Side-chain changes in a minibinder designed against a MafI family immunity protein

The target was a MafI family immunity protein from Kibdelosporangium aridum.

Target sequence: MLDRLVIEQLLKDSPIVKESVIKDVRELTLAGEYGLAFDTLCSWIYEDELPIEAAYYDRLRNASIEFGARELVDRLGELVLSDND

Starting binder sequence: MSEAERRIRRFRRNAALLLIAGGIPDEKRALLREAFKEALARGFTPEEFLEKALEYAREHKADPIVSLLRRLVAEGFLDPDAFTSEEVKEIARQ

Predicted complex (target, then binder):
């Protein structure tokens, strides 16, 4: 599986709607800057406080093993929509 | 996220995008990325890192770092008044 495809799918399924951010993540990915692309994706979810589903969060945690930004991804847990309620 | 963390992440992202737009090959971008990580571990701000990088570039006549510095200042990612060297401030304001 191509690292590019992993990031592209995470971006496609993300709550990000700001076109400038989407463009930046795509440009970083196409240039092979996968760690920065992932960091950028996660950073915007966090800064804009975009709610995410638990399954999407699990995908982010798994991706952080390869792409980094583990501490930021841990903090994204604050934005996970609760299934217990 | 603290303002310092936000500023550092913005700097990393935008520096990389500017280098990509300038056609800088991946191996050279990787060197800058690793040097920046080392600078942060030693407590340097992005401005302090670029001052050191500019000194190095002048000694080795490596114009891409000068261009990066000017572009980051021009686009508002770095504050030229935060640099400590007057020579660097002058270059950054061009």
């Amino acid at each position: 599986m191509l690292d590019r495809l992993v990031i592209e799918q995470l971006l496609k399924d993300s709550p990000i709607v700001k076109e400038s951010v989407i463009k930046d993540v795509r440009e970083l990915t196409l240039a092979g800057e996968y760690g920065l692309a992932f960091d950028t994706l996660c950073s915007w979810i966090y800064e804009d406080e975009l709610p995410i589903e638990a399954a999407y969060y699990d995908r982010l945690r798994n991706a952080s093993i390869e792409f980094g930004a583990r501490e930021l991804v841990d903090r994204l847990g604050e934005l996970v929509l609760s299934d217990n309620d | 996220m603290s303002e310092a963390e936000r500023r550092i992440r913005r700097f990393r992202r935008n520096a990389a995008l500017l280098l990509i737009a300038g056609g800088i090959p991946d191996e050279k971008r990787a060197l800058l990325r690793e040097a920046f990580k080392e600078a942060l571990a030693r407590g340097f701000t992005p401005e302090e890192f670029l001052e050191k990088a500019l000194e190095y570039a002048r000694e080795h006549k490596a114009d891409p770092i000068v261009s990066l510095l000017r572009r980051l200042v021009a686009e508002g990612f770095l504050d030229p008044d935060a640099f400590t060297s007057e020579e660097v401030k002058e270059i950054a304001r061009q």

All structures and outcomes here came from computer prediction, and none was measured in an experiment.

The binder variant Leu17Ile/Arg33Lys ranked far lower than its parent, the starting design. Binder Leu17 had rested against target Asp24 and Leu28, and binder Arg33 had formed a salt bridge with target Glu33. Although both changes were conservative, the variant could not be placed reliably on the target, and their effects could not be separated.

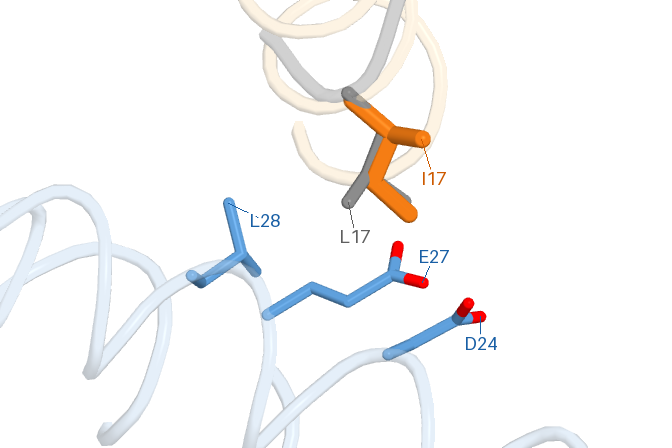
Leu17Ile near target Asp24, Glu27 and Leu28, with the old side chain gray, the new one orange and target residues blue. The close-ups each come from a single predicted structure, whose polar contacts are dashed; the text counts only contacts that most of the models share.

Leu17Tyr/Ile20Thr/Arg29Leu also ranked far lower, with no dependable binding position. In the parent, Ile20 lay against target Ala31, while Arg29 hydrogen-bonded to the backbone of that alanine and paired with target Glu33. Leucine could supply neither polar interaction, although the bulkier tyrosine or more polar threonine may also have contributed.

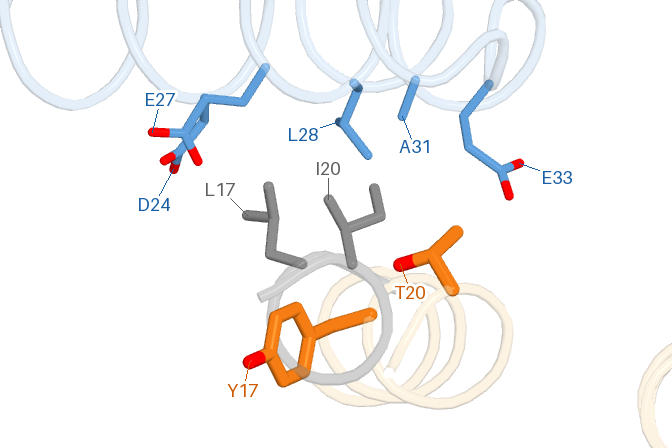
Ile20Thr and Leu17Tyr, overlaid on the parent's pose, near target Asp24, Leu28 and Ala31.

Phe36Tyr alone ranked far below the parent. Binder Phe36, in the second helix, had made no consistent target contact, so the contacts did not explain why one added hydroxyl left the complex uncertain.

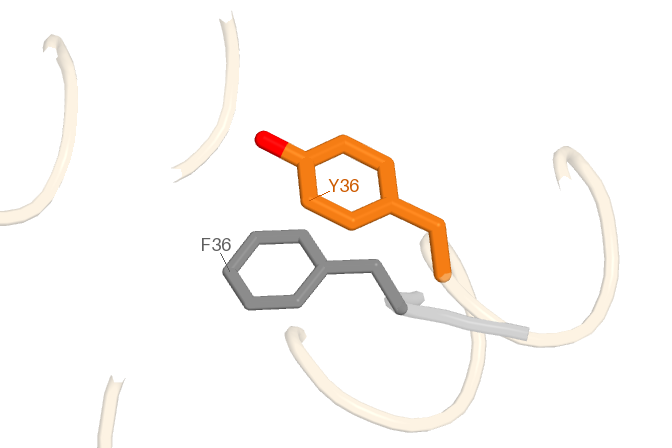
Phe36Tyr overlaid on the parent's pose, with no target residue close enough to draw.

Arg9Asn/Leu17Val/Ile20Pro/Arg29Glu ranked far lower and yielded no trustworthy arrangement. Binder Arg9 had paired with target Asp39 and leaned on target Leu72. The changes removed that positive charge, shortened Leu17, put proline into the first helix and reversed the charge facing target Glu33; any could have been responsible.

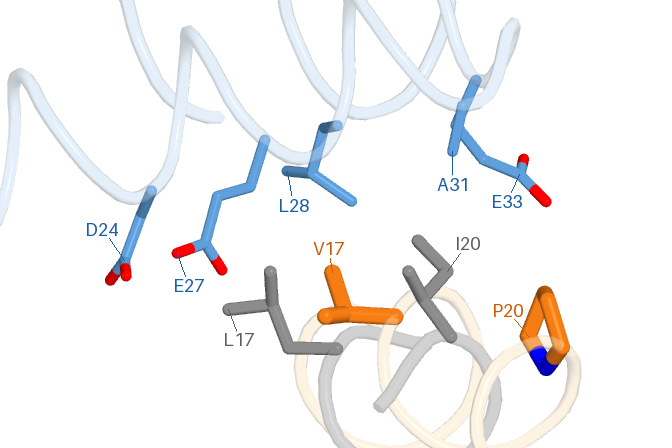
Leu17Val and Ile20Pro, overlaid on the parent's pose, near target Asp24, Leu28 and Ala31.

Asn14Gly/Leu19Ile/Phe44Tyr/Glu75Arg ranked far lower as well. None of these binder positions had consistently touched the target, yet the predicted docking became unreliable. An indirect effect, such as glycine loosening the first helix, was possible but unproven.

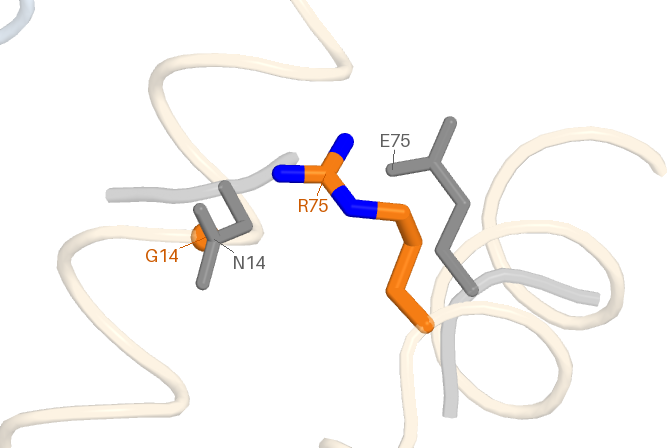
Glu75Arg and Asn14Gly, with no target residue close enough to draw.

Ala16Met ranked higher and became the parent. The alanine, in the binder's first helix, had only grazed target Leu28 and Leu36, whereas methionine packed against both and against target Glu33. Its long, flexible, nonpolar side chain probably filled space beside the leucines that a methyl group had left open.

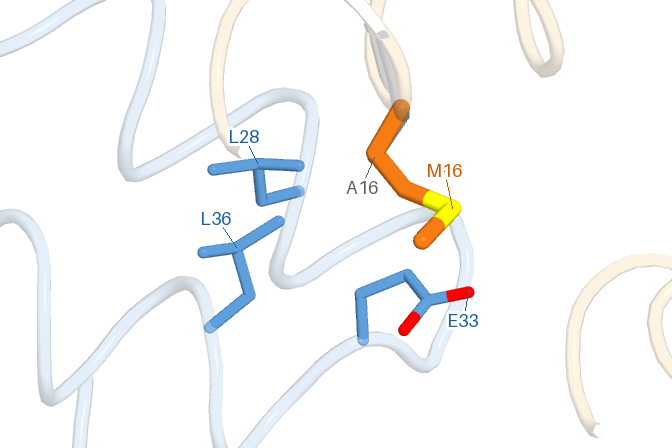
Ala16Met with target Leu28, Glu33 and Leu36.

Arg29Gly ranked far lower than this parent. Glycine gave up the hydrogen bond to the target Ala31 backbone, along with the packing and salt bridge at target Glu33. Binder Lys37 now paired with that glutamate, but binder Glu34 also came near it. The single change suggested that Arg29 was an anchor, though glycine may also have weakened the helix.

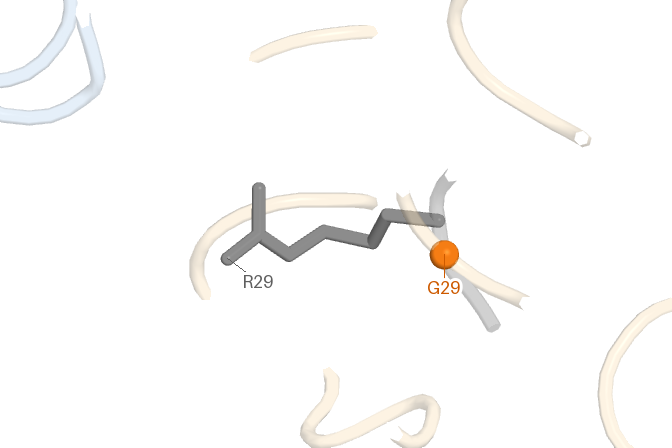
Arg29Gly, with the parent overlaid on the new pose and no target residue close enough to draw.

Arg12Ala/Pro64Glu/Leu68Ala/Glu75Lys ranked higher and was carried forward. Binder Arg12 had packed against target Leu36 and paired with target Asp39; alanine merely brushed the leucine. The other changes lay in the fourth helix, without steady target contact. Binder Arg9 gained packing on target Asp39, as did binder Arg33 on target Glu33, and the binder Met1 backbone hydrogen-bonded to target Tyr46. The Arg12 salt bridge thus appeared dispensable, but no single change could be credited.

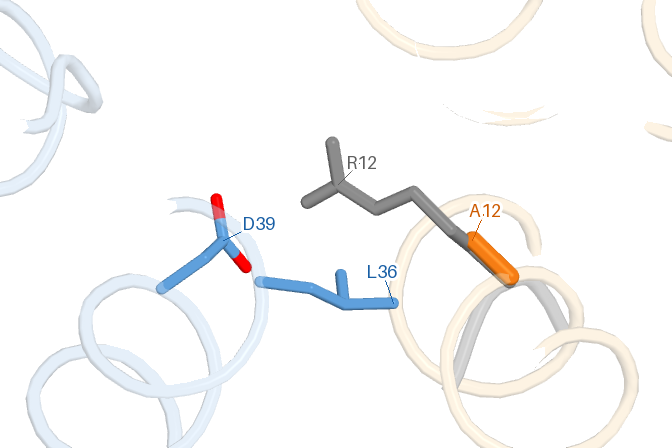
Arg12Ala with target Leu36 and Asp39.

Glu5Tyr/Leu17Gln/Ile20Leu/Arg33Gln fell far lower in rank, without a credible docked structure. It removed the charges that had joined binder Glu5 to target Arg75 and binder Arg33 to target Glu33. It also made the side chain facing target Leu28 polar and reshaped the one facing target Ala31, leaving several plausible causes.

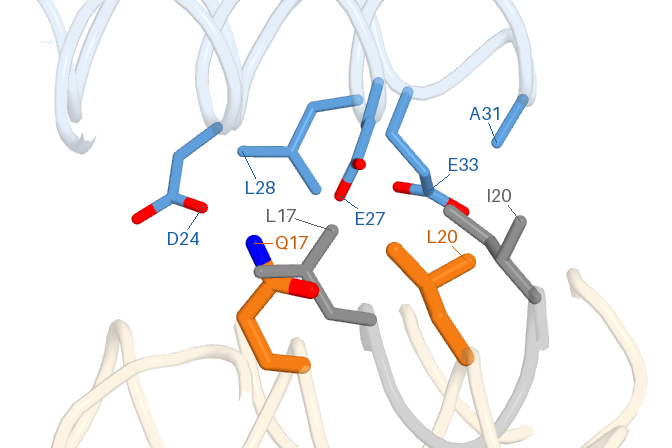
Ile20Leu and Leu17Gln near target Asp24, Leu28 and Ala31.

Arg29Gln ranked far lower. Glutamine made only glancing contact with target Glu33 and lost the hydrogen bond to the target Ala31 backbone. Because glutamine suits helices and can donate hydrogen bonds, the result pointed to a need for arginine's reach and positive charge.

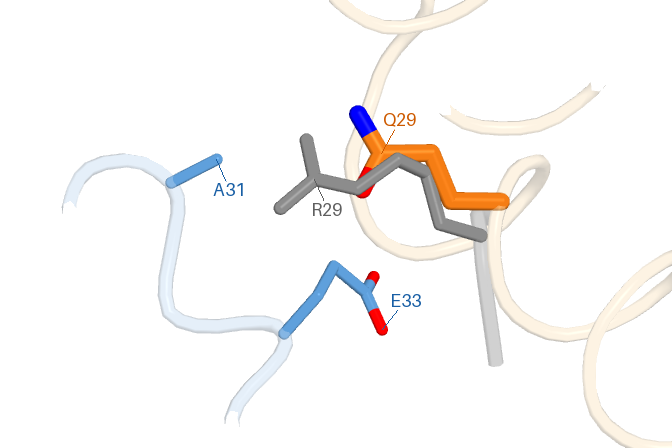
Arg29Gln with target Ala31 and Glu33.

Met16Leu/Arg29Val/Phe36His ranked far below the parent, and its placement was unresolved. Binder Phe36, which by now packed against target Leu36 and Asp39, became smaller and more polar, and binder Met16 gave way to a shorter, branched residue. Losing Arg29 might have sufficed, so little could be inferred about the other changes.

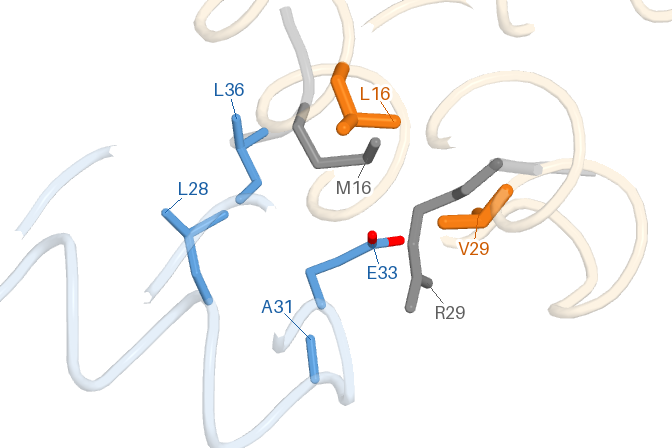
Met16Leu and Arg29Val, overlaid on the parent's pose, near target Leu28, Ala31, Glu33 and Leu36.

Arg13Val/Phe44Leu/Glu90Ala ranked higher and replaced the parent. Binder Arg13 had lain against target Asp24 and Thr40 without forming a salt bridge; valine kept those contacts and added target Leu36. Binder Arg10 gained packing on target Trp44, while binder Arg9 left target Leu72 and the Met1 hydrogen bond disappeared. A compact nonpolar group plausibly suited this patch, although the changes at binder positions 44 and 90, neither in steady target contact, may have helped.

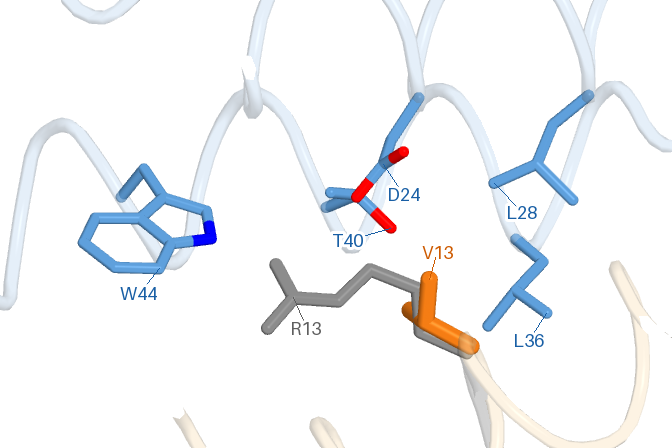
Arg13Val with target Asp24, Leu28, Leu36, Thr40 and Trp44.

Leu17Ile/Lys89Asn ranked about level with the parent and was not kept. Isoleucine retained contact with target Asp24 but not target Leu28. In the binder's fifth helix, asparagine replaced the lysine's salt bridge to target Glu27 with a hydrogen bond. Tolerance of Ile17 here hinted that Arg33Lys had caused the earlier drop, although the parents differed.

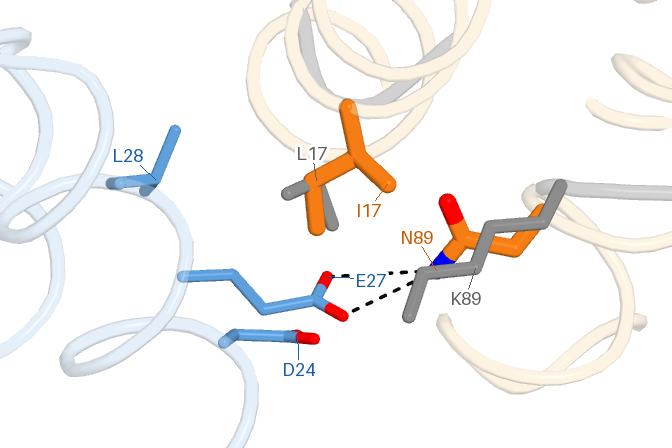
Leu17Ile and Lys89Asn with target Asp24, Glu27 and Leu28.

Arg6Lys/Arg10Met/Phe36Tyr ranked far lower. Lysine scarcely reached target Glu47, against which Arg6 had packed, and methionine lost Arg10's contact with target Trp44. Tyrosine hydrogen-bonded to target Asp39, but the binder shifted, losing its Met1 contact with target Tyr46 and its Val13 contact with target Thr40. The two arginines may have helped seat the first helix.

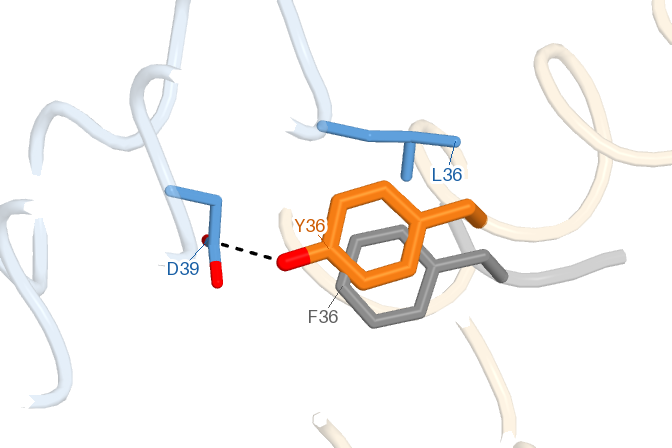
Phe36Tyr with target Leu36 and Asp39.

Phe36Tyr/Phe83Pro ranked higher and became the next parent. Tyrosine preserved the ring's packing against target Leu36 and Asp39 and added a hydrogen bond to the aspartate. Binder position 83, in a loop, made no steady target contact before or after. The new bond may have helped, but Phe36Tyr had ranked far lower both alone and alongside the Arg6 and Arg10 changes. Any benefit therefore seemed to depend on context, and the proline could have contributed.

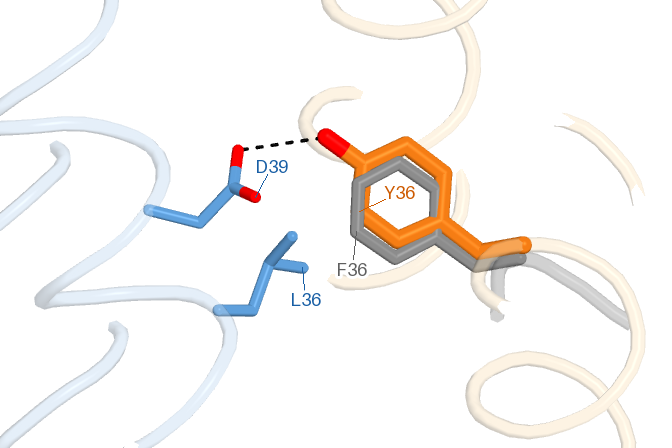
Phe36Tyr with target Leu36 and Asp39.

Met1Phe/Met16Ile/Leu17Glu/Arg29Lys ranked far lower and had no well-defined place on the target. The changes affected the binder's contact with target Tyr46, shortened Met16, put an acid where Leu17 had faced target Asp24, and removed the guanidinium group of Arg29. Charge repulsion was a plausible cause, and lysine at position 29 could not be judged separately.

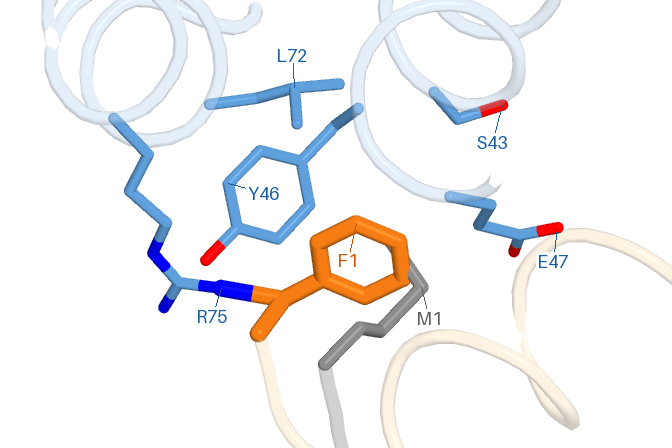
Met1Phe near target Ser43, Tyr46, Glu47, Leu72 and Arg75.

Ser85Pro/Lys89Glu ranked lower. Proline lost the serine's hydrogen bond to target Asp24, and glutamate lost the lysine's salt bridge to target Glu27, only skimming target Lys23. The fifth helix apparently benefited from offering hydrogen-bond donors to these acidic residues.

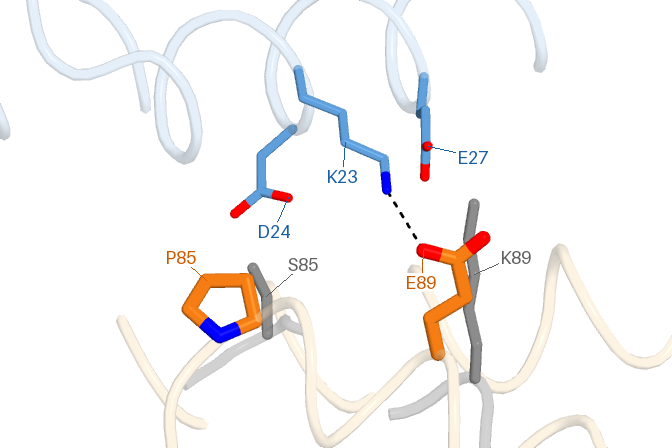
Lys89Glu and Ser85Pro with target Lys23, Asp24 and Glu27.

Met16Asn/Arg29Tyr ranked far lower. The short, polar asparagine still touched target Leu36 but no longer reached target Leu28 or Glu33. Tyrosine lay against target Glu33 without arginine's salt bridge or backbone hydrogen bond, consistent with bulk alone being insufficient there.

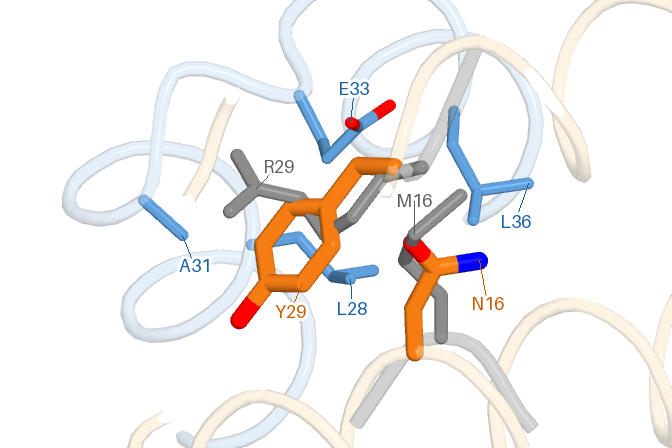
Met16Asn and Arg29Tyr with target Leu28, Ala31, Glu33 and Leu36.

The best design overall was the Phe36Tyr/Phe83Pro variant, which also carried Ala16Met, Arg12Ala/Pro64Glu/Leu68Ala/Glu75Lys and Arg13Val/Phe44Leu/Glu90Ala. It ranked far higher than the starting design, and its interface was predicted with confidence.

Final binder sequence: MSEAERRIRRFAVNAMLLLIAGGIPDEKRALLREAYKEALARGLTPEEFLEKALEYAREHKADEIVSALRRLVAKGFLDPDAPTSEEVKAIARQ

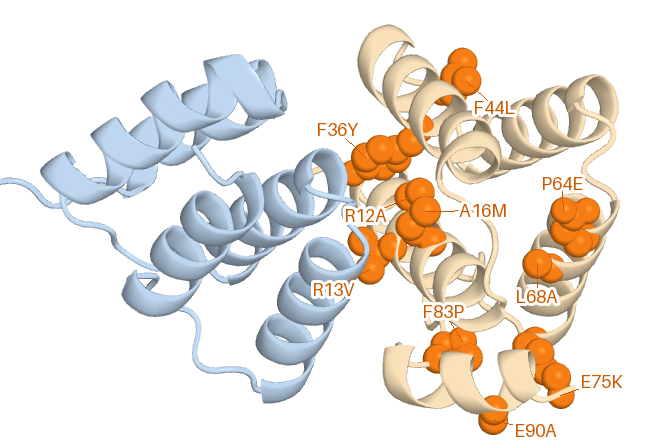
The final complex, with the target pale blue, the binder pale orange and side chains differing from the start as orange spheres.

The predictions favored a nonpolar binder face over target Leu28, Ala31, Leu36 and Thr40, supplied by Val13, Met16, Leu17 and Ile20, with the clearest evidence for a long side chain at position 16. Around it, they favored positive charges and hydrogen-bond donors facing the target's acids. Binder Arg29, spanning target Glu33 and the Ala31 backbone, was the best-supported requirement, since every variant replacing it ranked far lower. Less directly supported were binder Arg33 at target Glu33, Arg9 and Tyr36 at target Asp39, Ser85 at target Asp24, and a donor at position 89 for target Glu27. Binder Met1, Arg6 and Arg10 covered target Tyr46, Glu47 and Trp44, respectively, and binder Glu5 paired with target Arg75. The predictions argued against replacing Arg29 and, more tentatively because those changes came in groups, against shortening Met16, replacing Arg6 and Arg10 together, placing acids opposite target Asp24 or Glu27, or putting proline at helical contact positions.